User: A proline sits in a loop of my target, an uncharacterized protein from the glnII region of Streptomyces viridochromogenes, facing a strand of a 91-residue minibinder.

Target: MEIWINPACSKCRSAVQLLDAEGADYTVRRYLEDVPSEDEIRQVLDRLGLEPWDITRTQEAEAKELGVKEWARDASARDQWIKALAEHPKLIQRPIITADDGTAVVGRTDEAVRDALSR

Starting binder: SEEEKRLRRKPKEFKAELERIIKEIHKRVAKKYGGDINSKAFMREQIREGYKALEDFKKRYPDPKIAIALYKKGSTLEIEVVPKEKDDDDQ

The predicted pose of the binder on its target:
Amino acid sequence: MEIWINPACSKCRSAVQLLDAEGADYTVRRYLEDVPSEDEIRQVLDRLGLEPWDITRTQEAEAKELGVKEWARDASARDQWIKALAEHPKLIQRPIITADDGTAVVGRTDEAVRDALSR
Amino acid sequence: SEEEKRLRRKPKEFKAELERIIKEIHKRVAKKYGGDINSKAFMREQIREGYKALEDFKKRYPDPKIAIALYKKGSTLEIEVVPKEKDDDDQ
């Protein structure tokens, strides 16, 4: 199990505390310091079963400056979104938990974190 | 500004004090388990004691602008002290 963490985010801290309470074994990715490549972002999107616009924090100042809300949400713009996430990792929704079976979730609720543990 | 410099120094001071506390917990719990720091029982108790110490630390030194994270690293707990995000809600 791997978890992508921003320690400033309360959802990340809550997810880790729940994983610890359940005795889970996990590794931490500090994705704001160890920035994921476009290929890593493509892989995590495949594991999530989501599109890049589904995991973009559109309320961030960088997202507003880029105008991401005006971008198409389809195949024609998919690479544009992925590039933006790699260049602006603050835009990535967190935490992202890759379960032991190789699938992933966005662990923003206790239910989502427990679901990842069950996989 | 002096307040900006203080805010940069304060997370380092908090981290250092919490590292001292976590190191003391590690030593105490390791003695209880006869030096077996690889067991699930050791790790479970160290985690419980670490989060208890974190809650006590936050009560003793309350600061609404500071976030403190704990996570496992080998047989011990790593501490991260950072400024809180202004709004944790995700829109």

Reply: That is target Pro7. The site also includes a helix bearing Arg13 and Asp20, and a strand bearing Val28 and Arg30. Every structure and binding effect here is predicted by computation, not measured. Each mutant is built on the baseline, the best binder so far.

User: Binder Lys72 contacts target Ala24, Asp25 and Tyr26, while Lys86 has no steady partner. Does changing lysine 72 to arginine and lysine 86 to aspartate improve affinity?

Reply: Yes, predicted affinity improves, and this becomes the baseline. Arg72 keeps the same contacts and Asp86 makes none, but binder Asp89 gains salt bridges to target Arg57 and Arg94. A more acidic tail may suit those arginines, though neither mutation is isolated.

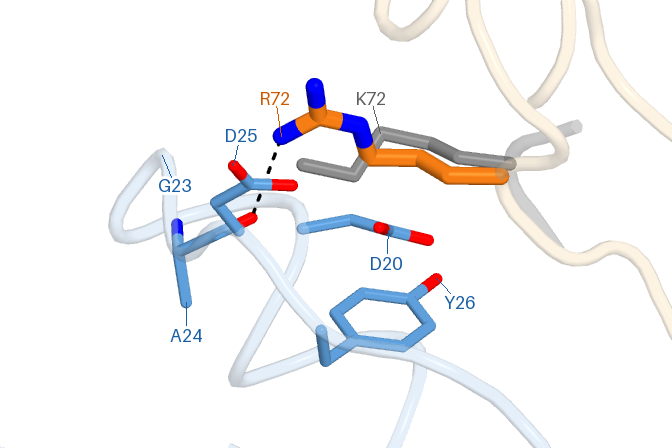
Lysine 72 to arginine near target Ala24, Asp25 and Tyr26, with the old side chain gray, the new one orange and target residues blue. Here and below, any dashes link polar atoms that lie close in one sampled model; the text goes by what most predictions agree on, which may be fewer bonds.

User: Binder Glu80 lies against target Pro7 and pairs with Arg30. With glutamate 80 to leucine and arginine 72 to proline, does the binder hold on any differently?

Reply: Yes, it is predicted to lose hold. Leu80 keeps both neighbours without the salt bridge, and Pro72 only grazes target Asp20 and Tyr26. Proline has no charge or backbone NH, and the lost polar contacts may matter in this background.

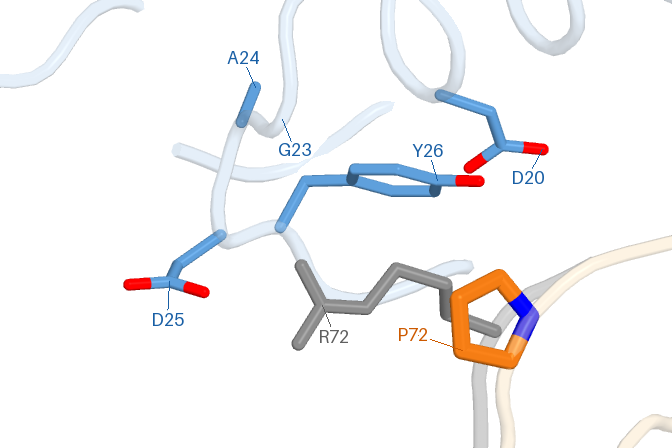
Arginine 72 to proline near target Asp20 and Tyr26.

User: If we combine arginine 72 to proline with glutamate 2 to lysine, away from the interface, do we lose affinity?

Reply: Yes, computed affinity falls sharply. Pro72 rests on target Tyr26 without arginine's hydrogen bonds or salt bridge, and Lys2 finds no partner. The contacts don't explain why the drop is so large.

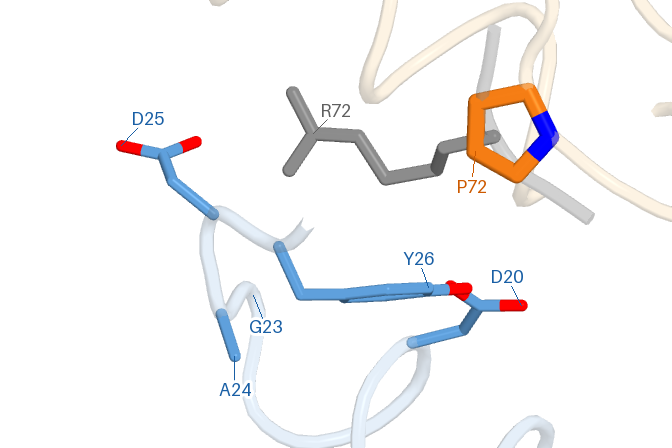
Arginine 72 to proline beside target Asp25 and Tyr26.

User: Binder Ala69 touches target Pro7 and Arg13. Is binding worse or better with alanine 69 to leucine plus arginine 72 to proline?

Reply: Most likely neither, by the prediction. Pro72 again keeps only target Tyr26, while Leu69 adds target Val16 to alanine's contacts. The extra hydrophobic packing may offset what the proline gives up.

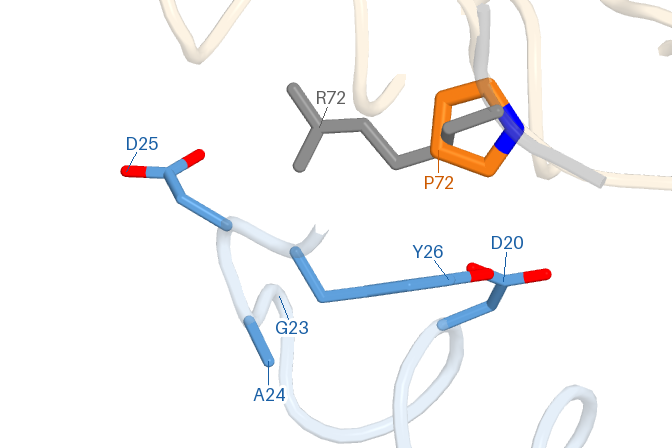
Arginine 72 to proline, with target Asp20 and Gly23 through Tyr26.

User: Binder Tyr71 lies on target Ile5, Val16 and Val28, and Asp89 pairs with target Arg57, Arg94 and Arg108. Do tyrosine 71 to threonine and aspartate 89 to glutamine make a better binder?

Reply: No, it is modelled as a poorer one, in a shifted pose. Thr71 trades the ring's packing for a hydrogen bond to target Arg30, and Gln89 merely brushes target Lys11 and Arg108. Losing either the ring or the charge could be responsible.

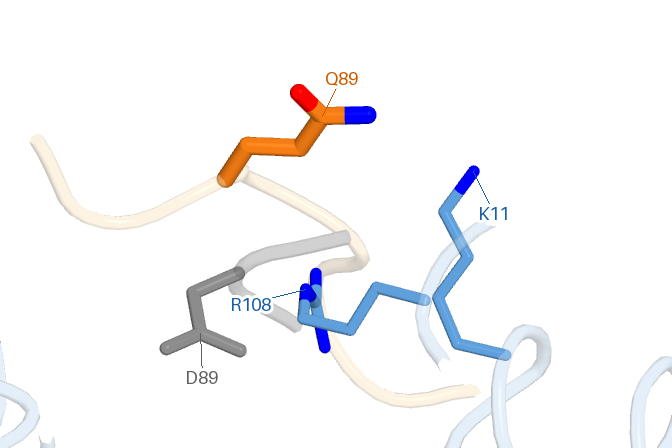
Aspartate 89 to glutamine near target Lys11 and Arg108, with the old binder laid onto the new pose.

User: Binder Ala67 and Ala69 touch target Arg13, and Lys84 grazes it. What do alanine 67 to tyrosine, alanine 69 to proline and lysine 84 to glutamate do?

Reply: They weaken predicted binding. Tyr67 and Pro69 keep the alanines' partners, and Glu84 has none. The binder shifts, taking its Tyr71 off target Val28. Proline may distort the strand.

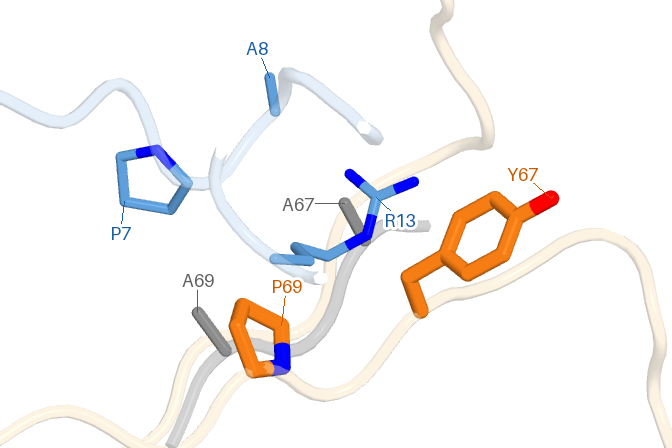
Alanine 69 to proline and alanine 67 to tyrosine near target Pro7, Ala8 and Arg13.

User: Does alanine 67 to tyrosine alone improve affinity?

Reply: No, predicted affinity is steady, and the baseline stays. The ring still meets only target Arg13. The pose shifts here too, so the previous loss probably involves the other mutations.

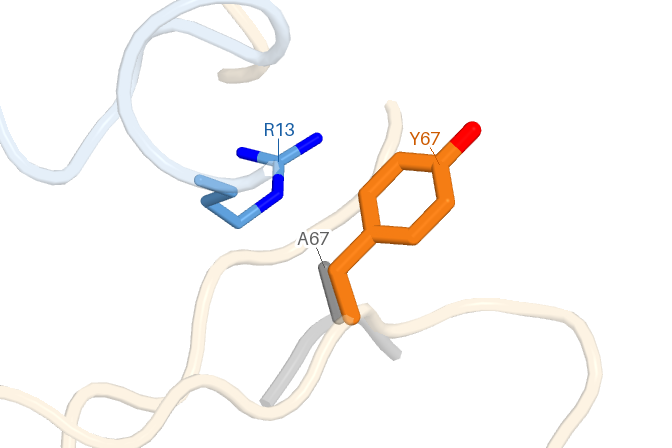
Alanine 67 to tyrosine beside target Arg13, with the old binder overlaid on the new pose.

User: Binder Ala69 and Glu80 both touch target Pro7. With alanine 69 to leucine and glutamate 80 to leucine, does the hold change?

Reply: Yes, it is predicted to hold on better, and both leucines join the baseline. Leu69 reaches target Val16, while Leu80 lies against target Pro7 and Arg30. Hydrophobic cover around the proline plausibly outweighs the lost salt bridge. The earlier mutants point toward Leu69, without isolating it.

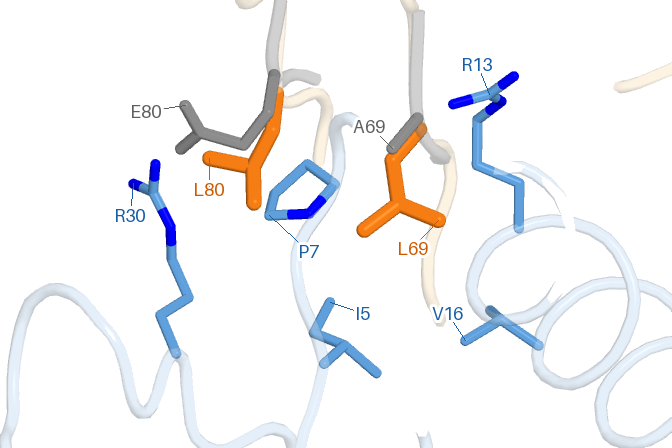
Alanine 69 to leucine and glutamate 80 to leucine among target Pro7, Arg13, Val16 and Arg30.

User: Binder Leu70 hardly reaches target Val16 and Asp20. Do we lose affinity with leucine 70 to tryptophan?

Reply: Yes, predicted affinity falls steeply. Trp70 makes no more contact, and hydrogen bonds to target Asn6 and Ala24 disappear elsewhere. The bulky ring may disturb the binder's own packing, but the contacts leave that open.

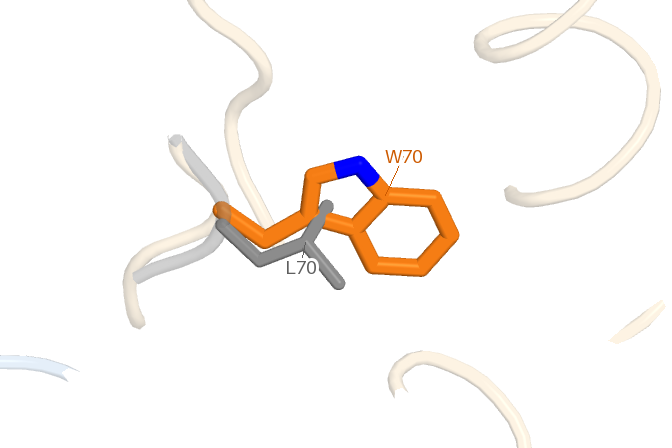
Leucine 70 to tryptophan, with no target residue close enough to draw.

User: Binder Lys12 and Asp56 make no lasting target contact. Is binding worse or better with lysine 12 to arginine and aspartate 56 to glutamate?

Reply: Most likely neither, as computed. Both keep their charge and stay off the target, which probably explains it.

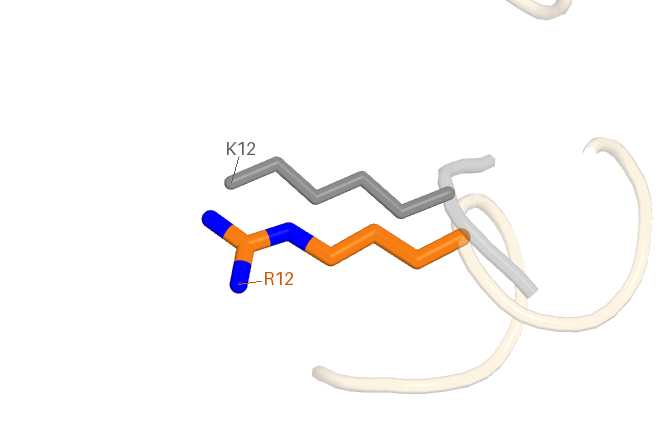
Lysine 12 to arginine, with no target residue nearby.

User: Binder Arg72 now hydrogen-bonds to target Gly23, Ala24 and Tyr26, and Leu80 covers target Pro7 and Arg30. Do arginine 72 to proline and leucine 80 to aspartate beat the baseline?

Reply: No, they're predicted to be on par. Pro72 stays against target Tyr26, and Asp80 keeps both neighbours while restoring the salt bridge to target Arg30. Proline again seems tolerable alongside Leu69.

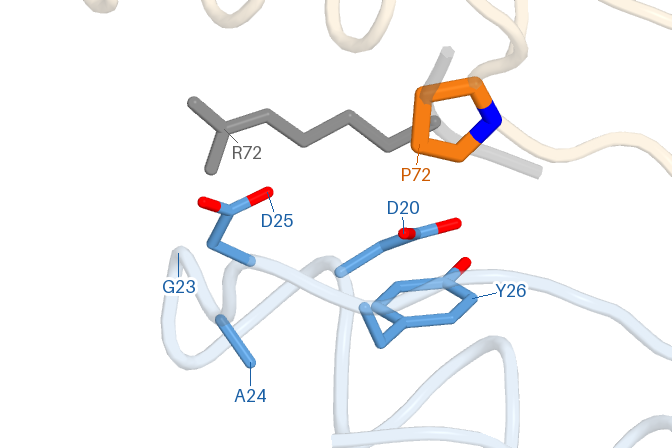
Arginine 72 to proline near target Gly23, Ala24 and Tyr26.

User: Binder Val82 sits on target Pro7 and Ala8. What does valine 82 to leucine do?

Reply: Nothing notable; modelled binding holds steady. Leu82 touches the same pair, so its extra carbon apparently adds little.

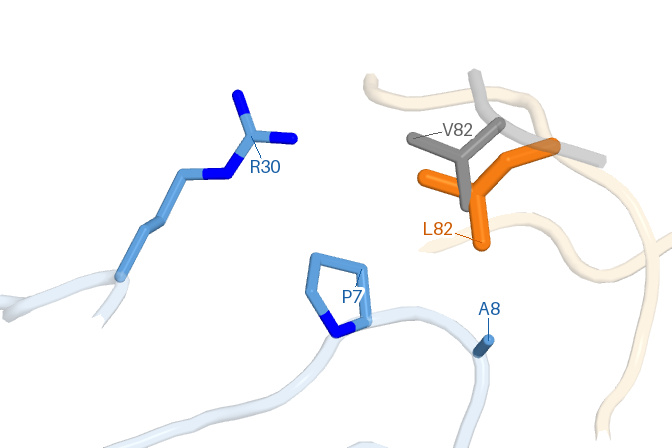
Valine 82 to leucine near target Pro7, Ala8 and Arg30.

User: Binder Leu69 and Leu80 share target Pro7, while Tyr61 has no partner. Do tyrosine 61 to leucine, leucine 69 to methionine and leucine 80 to glutamate improve affinity?

Reply: No, predicted affinity drops. Met69 trades target Val16 for Ile5, Glu80 pairs with target Arg30 but no longer packs against it, and binder Tyr71 leaves target Tyr26 and Val28. Looser packing may be the cause, though no single mutation can be blamed.

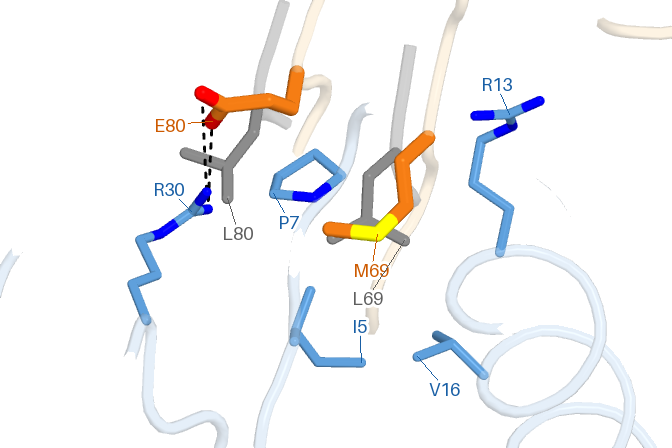
Leucine 69 to methionine and leucine 80 to glutamate among target Ile5, Pro7, Val16 and Arg30.

User: Binder Ile68 skims target Arg13, and Val82 covers target Pro7 and Ala8. Do isoleucine 68 to tyrosine and valine 82 to tryptophan change the hold?

Reply: Yes, the modelled hold loosens. Tyr68 gains nothing, Trp82 swaps target Ala8 for Arg13, and the binder moves. The rings may be too bulky for the original fit.

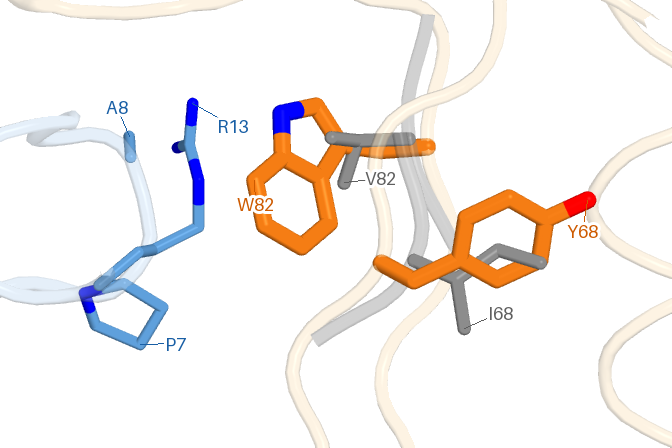
Valine 82 to tryptophan and isoleucine 68 to tyrosine near target Pro7, Ala8 and Arg13, with the old binder overlaid on the new pose.

User: Binder Ala67 and Leu69 both meet target Arg13. Do we lose affinity with alanine 67 to valine and leucine 69 to methionine?

Reply: No, computed affinity is kept. Val67 stays on target Arg13, and Met69 adds target Ile5 while keeping all of leucine's partners. Methionine seems an adequate substitute here.

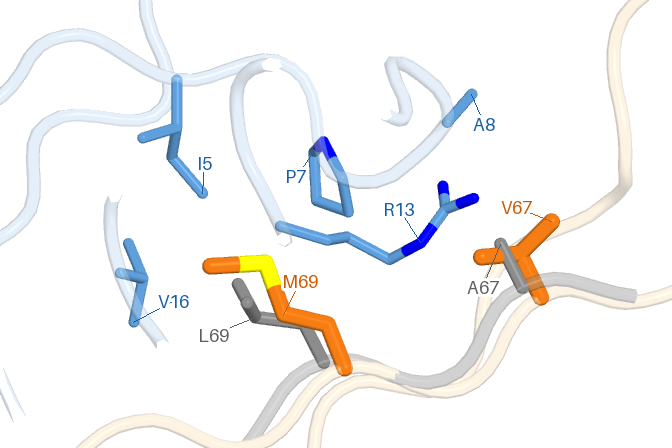
Leucine 69 to methionine and alanine 67 to valine near target Ile5, Pro7, Arg13 and Val16.

User: Binder Ile47 touches target Asp20, and Asp89 bonds to target Arg94 and Arg108. Is binding worse or better with isoleucine 47 to arginine and aspartate 89 to proline?

Reply: Most likely worse, the prediction says. Arg47 adds contacts with target Gly23 and Ala24, but Pro89 has no partner. Removing an acid beside the target's arginines may be the cost, though Arg47 could contribute.

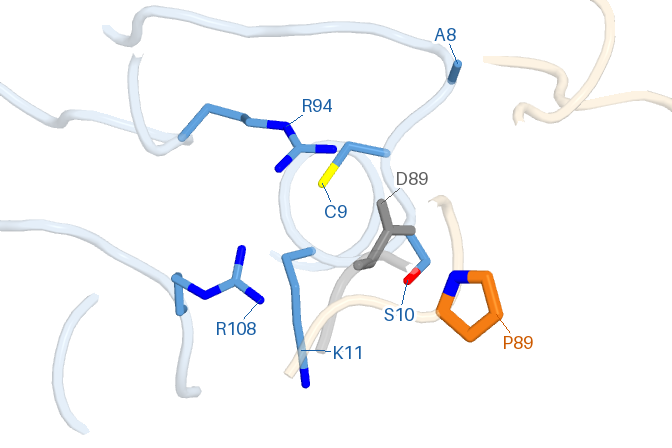
Aspartate 89 to proline near target Cys9, Arg94 and Arg108.

User: Binder Tyr33 has no regular target contact. Does tyrosine 33 to histidine make a better binder?

Reply: Yes, slightly better in the prediction, and it becomes the baseline. His33 also stays off the target, so the contacts don't explain the gain.

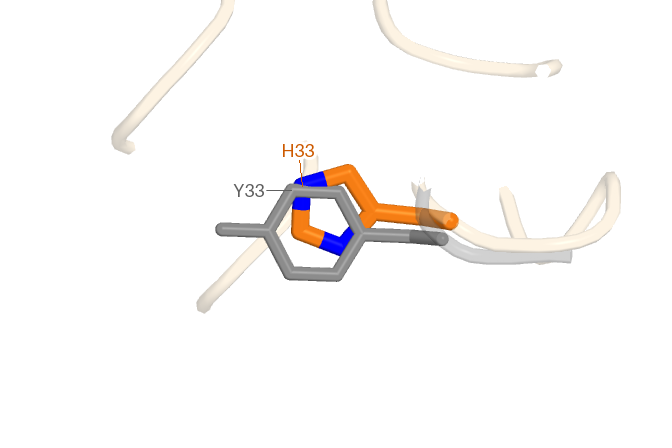
Tyrosine 33 to histidine, with no target residue in range.

User: Binder Arg72 bonds to target Ala24 and Tyr26, while Pro11 and Asp86 lack partners. What do proline 11 to isoleucine, arginine 72 to proline and aspartate 86 to lysine do?

Reply: They strengthen predicted binding, and all three are kept. Pro72 rests on target Tyr26, the other two make no steady contact, and binder Leu69 now reaches target Ile5. Replacing Pro11 may steady the binder's first helix, but the credit can't be divided.

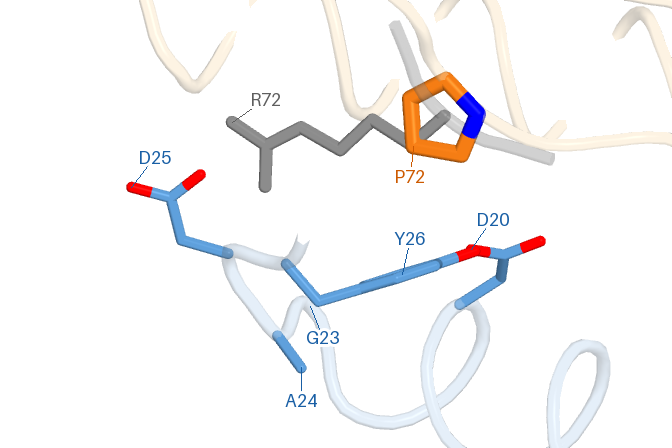
Arginine 72 to proline beside target Ala24, Asp25 and Tyr26.

User: Which design is best overall?

Reply: That last mutant, which is predicted to bind far better than the start, with a confidently modelled interface. It carries Ile11, His33, Leu69, Pro72 and Leu80, with position 86 back to lysine.

Final binder: SEEEKRLRRKIKEFKAELERIIKEIHKRVAKKHGGDINSKAFMREQIREGYKALEDFKKRYPDPKIAILLYPKGSTLEILVVPKEKDDDDQ

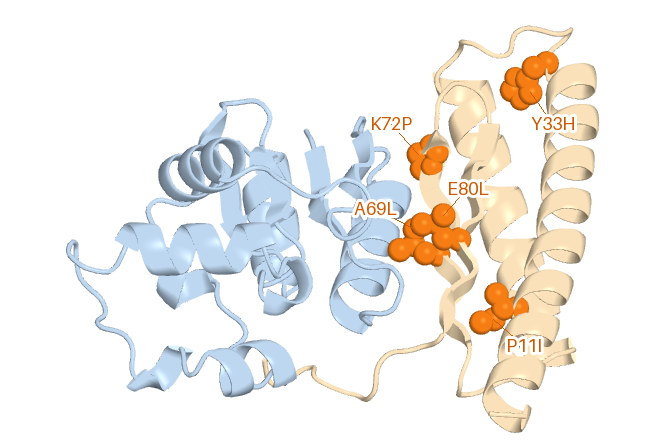
The final complex, with the target pale blue, the binder pale orange and side chains that differ from the start as orange spheres.

User: What does this target want from a binder?

Reply: The predictions favor medium-sized hydrophobic side chains around target Pro7. Binder Leu69 spans target Ile5, Pro7, Arg13 and Val16, supported by valine or leucine at 82 and leucine at 80, where aspartate also seems tolerated. Binder Tyr71 covers target Tyr26 and Val28, and Tyr51 hydrogen-bonds to target Asp20. In the tail, binder Glu85 and an aspartate at 88 or 89 meet the basic patch around target Arg94.

They disfavor tryptophan at binder position 70. Judging from combined mutations, they also disfavor proline at 69, large rings at 68 and 82 together, and removing Tyr71 or Asp89. Proline at 72 depends on context: its mutants lose predicted affinity with Ala69, but keep or gain it with Leu69.